# A nanobody on the helical face of a CopG-family protein

The surface this nanobody covered was a largely helical face of a CopG-family ribbon-helix-helix protein from Chloroflexota, where aromatic and aliphatic side chains lay among charged ones. All structures and binding effects described here came from computation, and none was measured at the bench.

Target sequence: MKTTTITKSIRLSPDESQELARLSEHHAQSESALMKKWIQDGIRKEKLELALQAYQQRKVDLRTGAIMAGVSFNQFIQEVEAHNIVILDDQGFLERLAMLADAFQNERLRAAVQKMMAAEQSA

Starting nanobody: QVQLVETGGGSVQAGDSLTLSCAASERTFSFLLIGWYRQVPGKEREPVAALITFLGSINYADSVEGRFTISRDNAKNTMYLRMSSLKPEDTAVYYCAADRGTSRSKELEYWGQGTQVTVSS

This is the structural model for those sequences.
């Protein structure tokens, strides 16, 4: 079962075919191997983007997002943290954090939160 | 949906120690904030301790500083509040709370059902 393959055929323009041949030579890989690698890379990238969008839209939780993206839970959190700075700024978390800093009378935390809020306003 | 369940409450005497646990149905390292709150009947719920995970910031109410310690064990998806030198004034229902930064509400996103702590003089 895992050795079953399906052939897909595409038409390339003369320019596309020439570039594929040039890159095949540059990488020392067959044209089919290079195309397969690019398809795999493209699928991986698309799955991650869809999972991040689904998480941003609250359609999935972090665990489901990681499964959807085909990455580890830790890798997905790292990707979410890279994008989640924007979500945090837009979703009121910084205001909840500011309220907590005031409740705890923690000046260091208050200053850190104010810095993050100022950066969000500049964006 | 995140579910938080507190355990470890009970009745103790002044000066005793008690550790509260909060089991989470989701990975705790995904939380941007974890915290403990308490409520005396007829009064508003008040914050006791909070860990802002991505800043490494640990915060305590003045009334418990030096006596209480918040922590977590991400391998067990559990958050803790270790309470020492307990006073009758610490008598309350204790709630764990968590936040992922996905809501615009003024309230934290997830709350437990609470566990009673009673401290007798």
């Amino acid at each position: 079962m895992k050795t079953t393959t399906i052939t897909k055929s595409i038409r390339l323009s003369p320019d596309e075919s020439q570039e594929l041949a040039r890159l095949s030579e540059h990488h020392a890989q067959s044209e089919s191997a290079l195309m397969k690698k690019w398809i795999q890379d493209g699928i991986r990238k698309e799955k991650l983007e869809l999972a991040l969008q689904a998480y941003q839209q609250r359609k999935v939780d972090l665990r489901t997002g990681a499964i959807m993206a085909g990455v580890s839970f830790n890798q997905f959190i790292q990707e979410v943290e890279a994008h989640n700075i924007v979500i945090l700024d837009d979703q009121g978390f910084l205001e909840r954090l500011a309220m907590l800093a005031d409740a705890f009378q923690n000046e260091r935390l208050r200053a850190a939160v104010q810095k993050m809020m100022a950066a969000e306003q500049s964006a | 949906q995140v579910q938080l369940v507190e355990t470890g409450g009970g009745s103790v005497q002044a000066g005793d120690s008690l550790t509260l646990s909060c089991a989470a149905s989701e990975r705790t390292f995904s939380f941007l904030l974890i915290g403990w709150y308490r409520q005396v009947p007829g009064k508003e719920r008040e914050p006791v301790a909070a860990l802002i995970t991505f800043l490494g910031s640990i915060n305590y109410a003045d009334s418990v500083e030096g006596r209480f310690t918040i922590s977590r064990d991400n391998a067990k998806n559990t958050m803790y509040l270790r309470m020492s030198s307990l006073k009758p004034e610490d008598t309350a229902v204790y709630y764990c709370a968590a936040d992922r930064g996905t809501s615009r509400s003024k309230e934290l996103e997830y709350w437990g059902q609470g566990t009673q702590v009673t401290v007798s003089s």

Numbering runs sequentially along each chain, not by an antibody scheme. At the start, the binder's CDR1 loop lay against target F73 and F93, CDR2 reached target L97, F104 and M116, and CDR3 met target R96. Each mutant was built from the running best and compared with it.

## CDR2, CDR3 and the helix around target R96

In the model, S30G, G101A and S103N rendered the binder no more or less sticky toward the target. Binder A101 settled against target F93, N103 added a hydrogen bond to target R96, and binder R72 formed a salt bridge with target E81. These gains brought no clear benefit, so the starting design stayed.

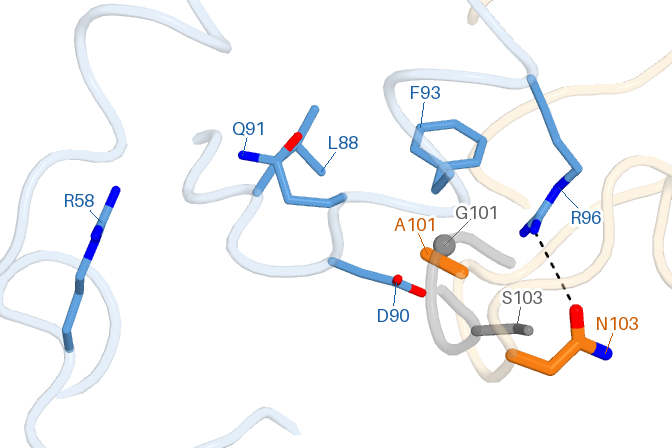
S103N and G101A near target F93 and R96, with old side chains gray, new ones orange and target residues blue. In every panel, a dashed line is a polar contact in that particular model; the discussion ignores those that don't recur across predictions.

I52V with S105N likely favored complex formation, and this mutant became the running best. The pose shifted: the smaller binder V52 touched target L109 as well as L97, and binder A50 reached target L100. N105 kept the backbone hydrogen bond to target R96. Closer seating on the leucines may have helped, though neither mutation was tested alone.

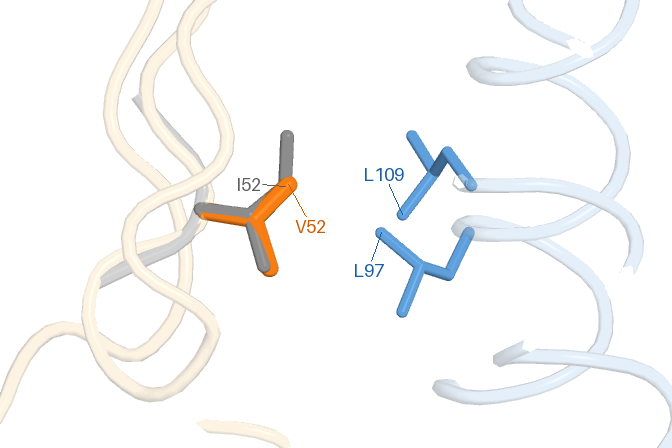
I52V beside target L97 and L109, with the old binder laid onto the new pose.

Swapping in F54S, T102I and E109D gave a weaker predicted binder, with no reliable placement on the target. Binder F54 had covered target F93 and M116, which a small, polar serine could hardly do. Shortening E109 may also have strained its salt bridge to target R96, which T102 had only grazed.

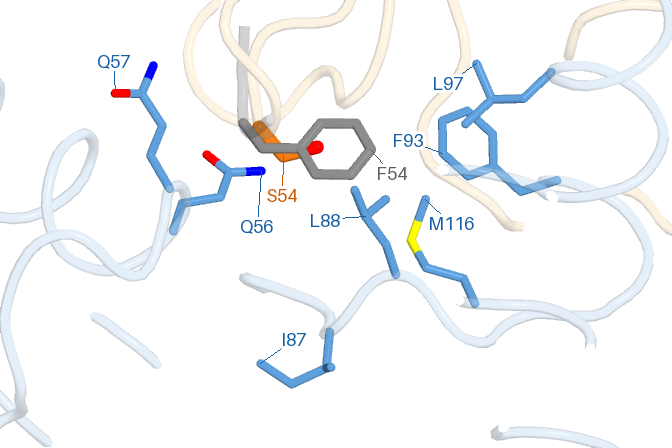
F54S near target F93, L97 and M116.

For the S57P, N59Y and K106I variant, the predicted strength of binding shrank, and the pose became uncertain. Binder N59 had rested on target F104 and hydrogen-bonded to target N106, a fit that bulky tyrosine might have spoiled. S57 and K106 had made only glancing contacts, although proline could have distorted CDR2.

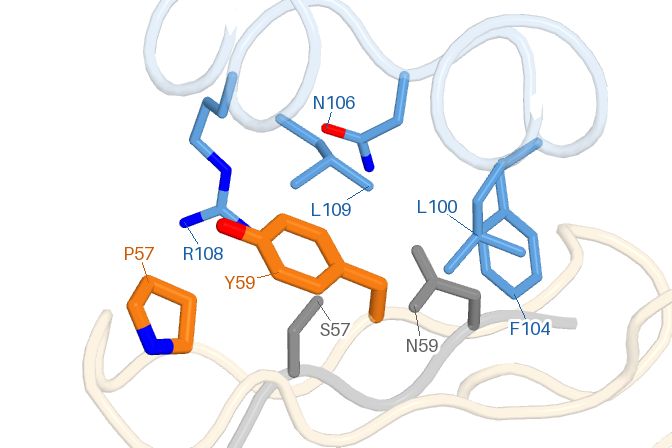
N59Y and S57P near target F104, N106 and L109.

T28I, N105S and E109D rendered the modelled binder less sticky, without a dependable pose. Binder T28 had lacked a lasting contact, whereas N105 and E109 had both held target R96. Serine had made the same backbone bond at 105 in the starting design, so the shortened acid was a plausible suspect.

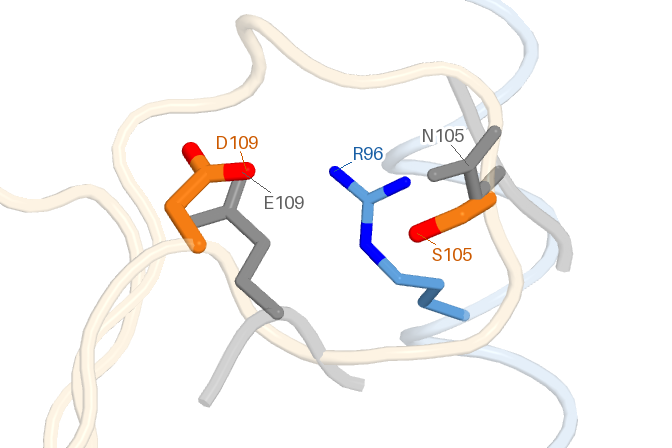
N105S and E109D near target R96.

V52I, I58P and N105S likely disfavored complex formation, and no convincing pose emerged. Two of these mutations restored starting residues, giving up the earlier improvement. Binder I58 had made no consistent contact, so proline there may have acted by disturbing the backbone beside N59.

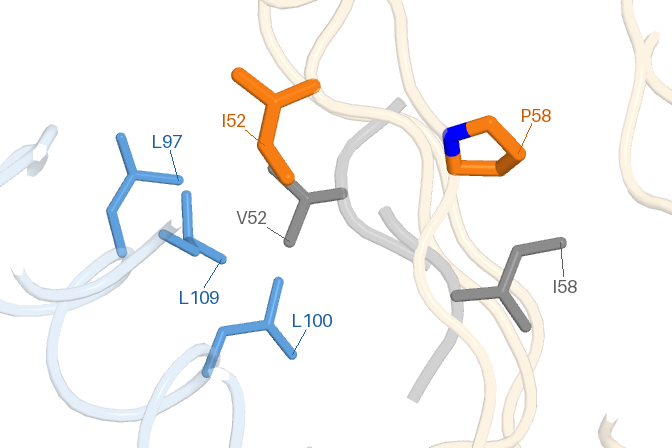
V52I and I58P near target L97, L100 and L109.

With N59H, D99F and E109Q swapped in, the binder ended up far weaker in the prediction and could not be placed reliably. Binder D99 and E109 had each formed a salt bridge with target R96, and neither replacement carried a negative charge. Histidine may also have upset the contacts of position 59 with target F104 and N106.

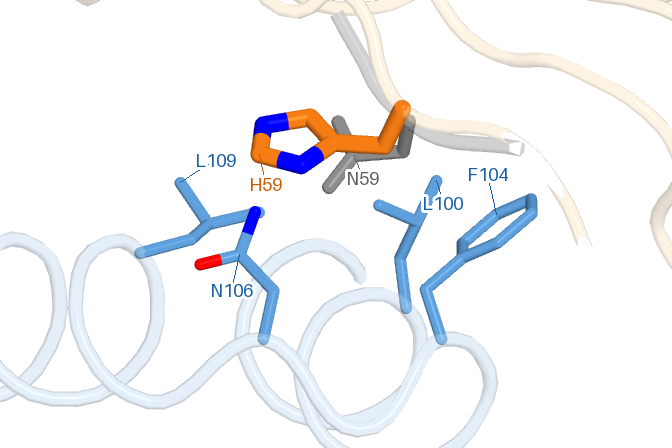
N59H near target F104 and N106, with the variant laid onto the earlier design's pose.

For the R104T and N105D variant, the computed strength of binding persisted, leaving the running best unchanged. Binder T104, like the arginine before it, only brushed target G92 and R96. The pose moved, but D105 kept the backbone bond to target R96, an interaction that needs no particular side chain.

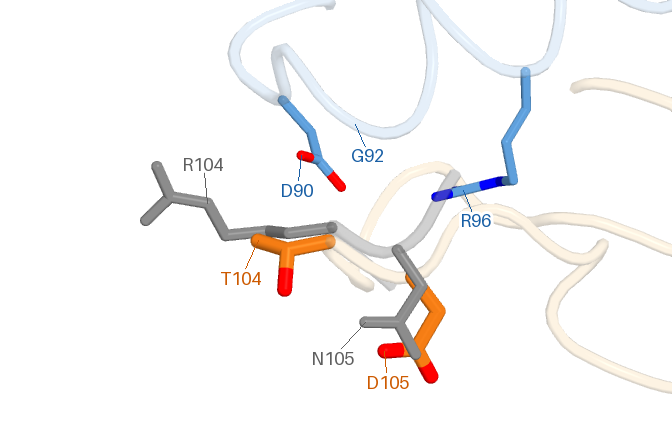
R104T and N105D near target D90, G92 and R96.

D99F and T102A rendered the binder less sticky in the calculation, with no trustworthy pose. Binder T102 had hardly met the target, while D99 had both touched target F93 and paired with R96. Both mutants carrying D99F had fared badly, suggesting that an aromatic ring could not replace that charge pair.

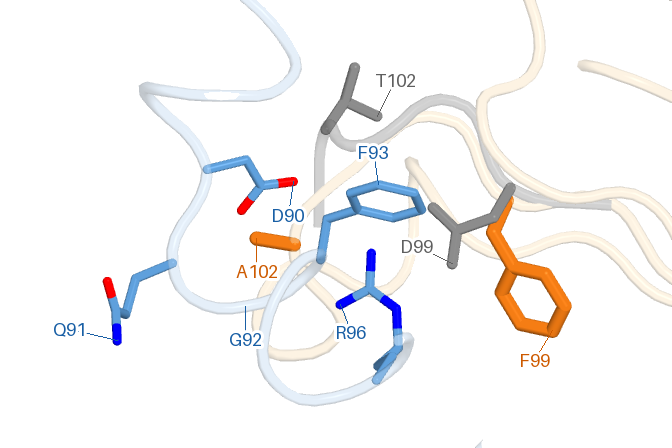
T102A and D99F near target F93 and R96, with the variant laid onto the earlier design's pose.

## CDR1 and the patch around target F73 and F93

R27Q, F29L and L108T likely left complex formation unaffected, and they were not kept. Binder positions 27 and 29, disengaged in the running best, now met target F73, I77 and E81 in a shifted pose. T108 hydrogen-bonded to target R96, but binder S103 and N105 lost their backbone bonds to it. Gains and losses perhaps cancelled.

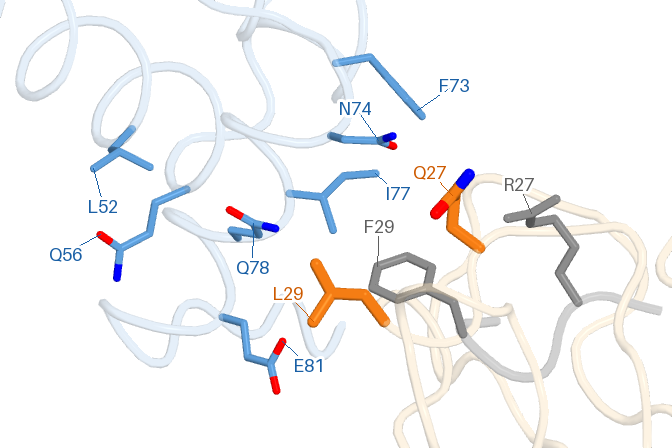
F29L and R27Q near target F73, I77 and E81.

Swapping in F29L, L32W and G101D left a weaker predicted binder whose position was unresolved. Binder L32 had lain against target F93, while F29 had held no stable contact. G101 had skimmed target D90, F93 and R96, so an aspartate there might have crowded the loop or been repelled by D90.

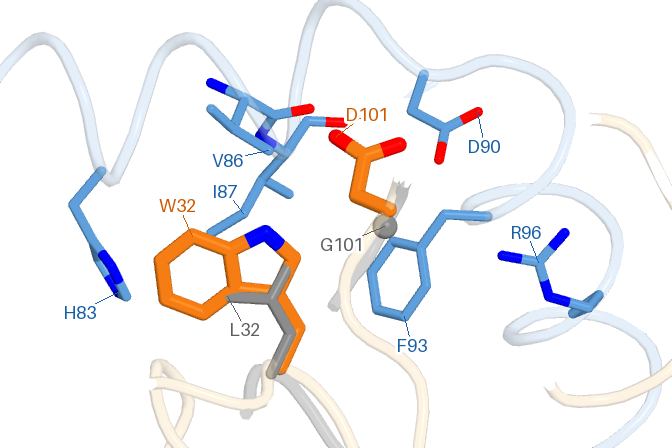
L32W and G101D near target D90, F93 and R96, with the variant laid onto the earlier design's pose.

For the F29D, S30N and L32W variant, the predicted strength of binding grew, making it the running best. Where leucine had met only target F93, the broad ring of binder W32 spanned target F73, F93 and L97. D29 and N30 made only light contact, around target S72.

The pose shifted too, giving binder F54 a backbone hydrogen bond to target N74 and bringing L55 onto target M116, while some packing by binder A50, V52 and D99 was lost. L32W had also been in the preceding mutant, so any benefit apparently depended on the accompanying mutations.

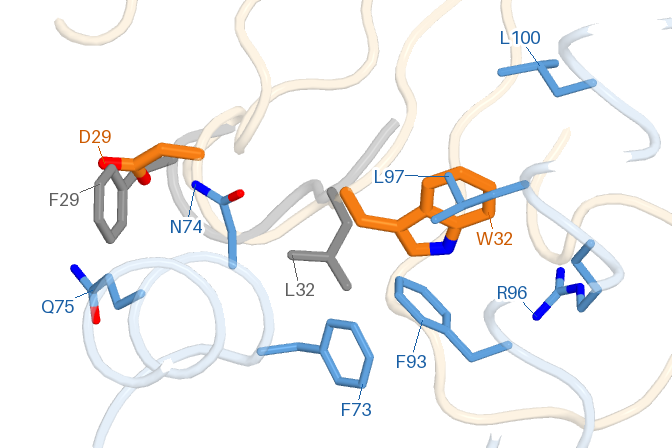
L32W and F29D near target F73, N74, F93 and L97, with the old binder laid onto the new pose.

## The rim around target D61, N74 and E95

T53I, K106Y and L108I rendered the modelled binder stickier, and this mutant became the running best. Binder I53 pressed against target N74, which threonine had only brushed. Position 106 moved from target M99 to Q91, G92 and E95, plausibly because a flat ring could lie along the helix near a glycine. I108 scarcely reached target R96, while binder W32 added target N74, R96 and L100 to its contacts.

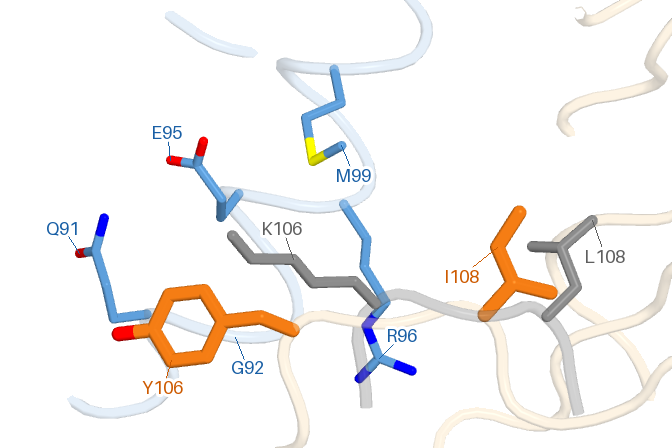
K106Y and L108I near target Q91, G92, E95 and R96.

W32L, N105S and Y106S likely disfavored complex formation by a wide margin. Binder L32 kept only target F93 and L97, and S106 left the tyrosine's site for target M99. S105 retained its backbone bond, but binder G101 and S103 lost theirs to target R63. Removing both large rings probably cost much buried surface, though their shares could not be separated.

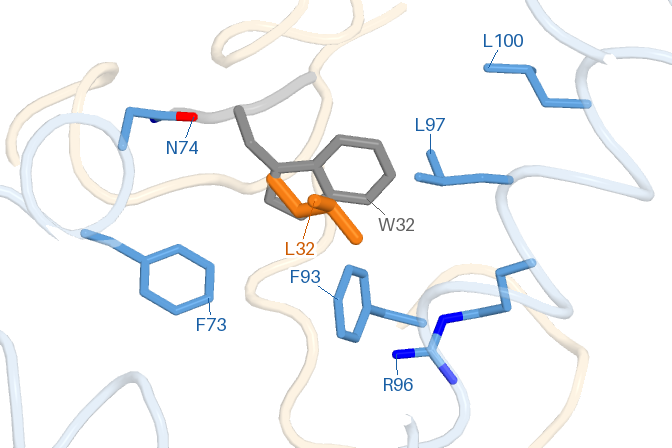
W32L among target F73, N74, F93, R96, L97 and L100.

With R104N and Y106Q swapped in, the binder ended up weaker in the prediction. In the running best, binder R104 had formed a salt bridge with target D61 and a hydrogen bond to the backbone of target D89, despite the like charge of target R63 nearby. The short, neutral asparagine made neither. Q106 hydrogen-bonded to target E95 but gave up Q91 and G92.

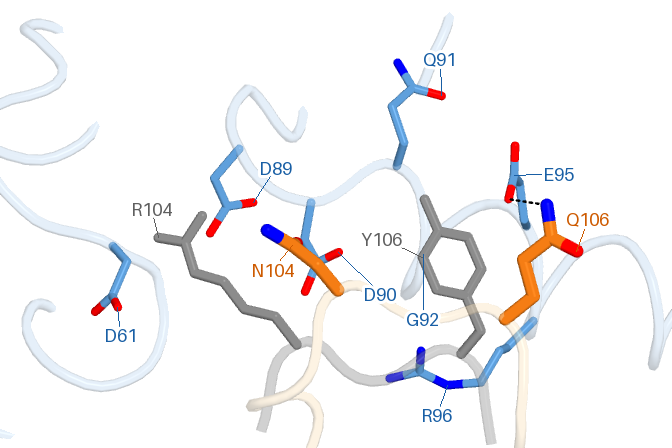
Y106Q and R104N near target D61, D89, Q91, G92 and E95.

For the V52I, I58L and R104K variant, the computed strength of binding shrank. Binder I52 added contact with target L100, and position 58 still just grazed target N106. K104 kept the salt bridge to target D61 but lost the bond to D89, suggesting that arginine's branched tip offered more than charge in this pose. Binder F54 also lost contact with target E81, and Y106 with target Q91.

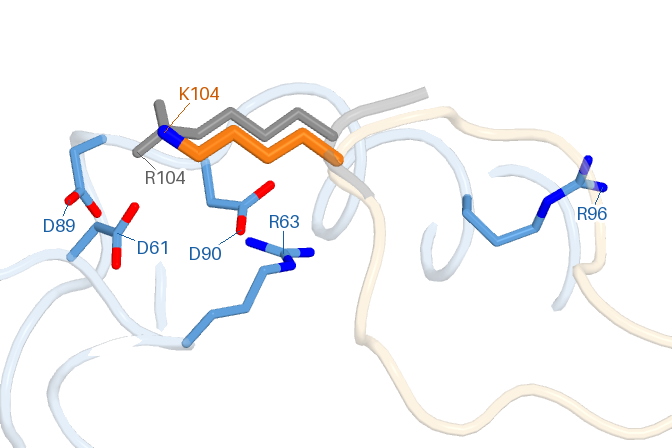
R104K near target D61, R63 and D89.

## What the target asked of a binder

The best design overall carried F29D, S30N, L32W, I52V, T53I, S105N, K106Y and L108I. It was predicted to bind far better than the start, with moderate confidence in the modelled interface.

Final nanobody: QVQLVETGGGSVQAGDSLTLSCAASERTDNFWLIGWYRQVPGKEREPVAALVIFLGSINYADSVEGRFTISRDNAKNTMYLRMSSLKPEDTAVYYCAADRGTSRNYEIEYWGQGTQVTVSS

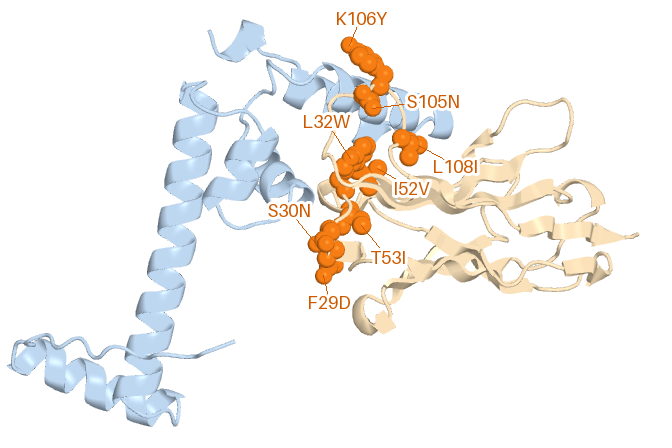
The whole final complex, with the target pale blue, the binder pale orange and side chains that differ from the start as orange spheres.

The predictions favored large aromatics at binder positions 32 and 54, covering the hydrophobic patch around target F93 and L97, with a compact valine at 52 against target L97 and L109. At the edges, they favored asparagine at binder 59 for target F104 and N106, tyrosine at 106 along target Q91, G92 and E95, and, in the final pose, arginine at 104 for target D61 and D89. Target R96 was best served by aspartate at binder 99 together with backbone hydrogen bonds from CDR3.

The predictions argued against shrinking those aromatics, removing the acid at binder 99, shortening or neutralizing binder E109, or placing proline at 57 or 58. Because mutations always came in groups, each of these preferences remained an inference.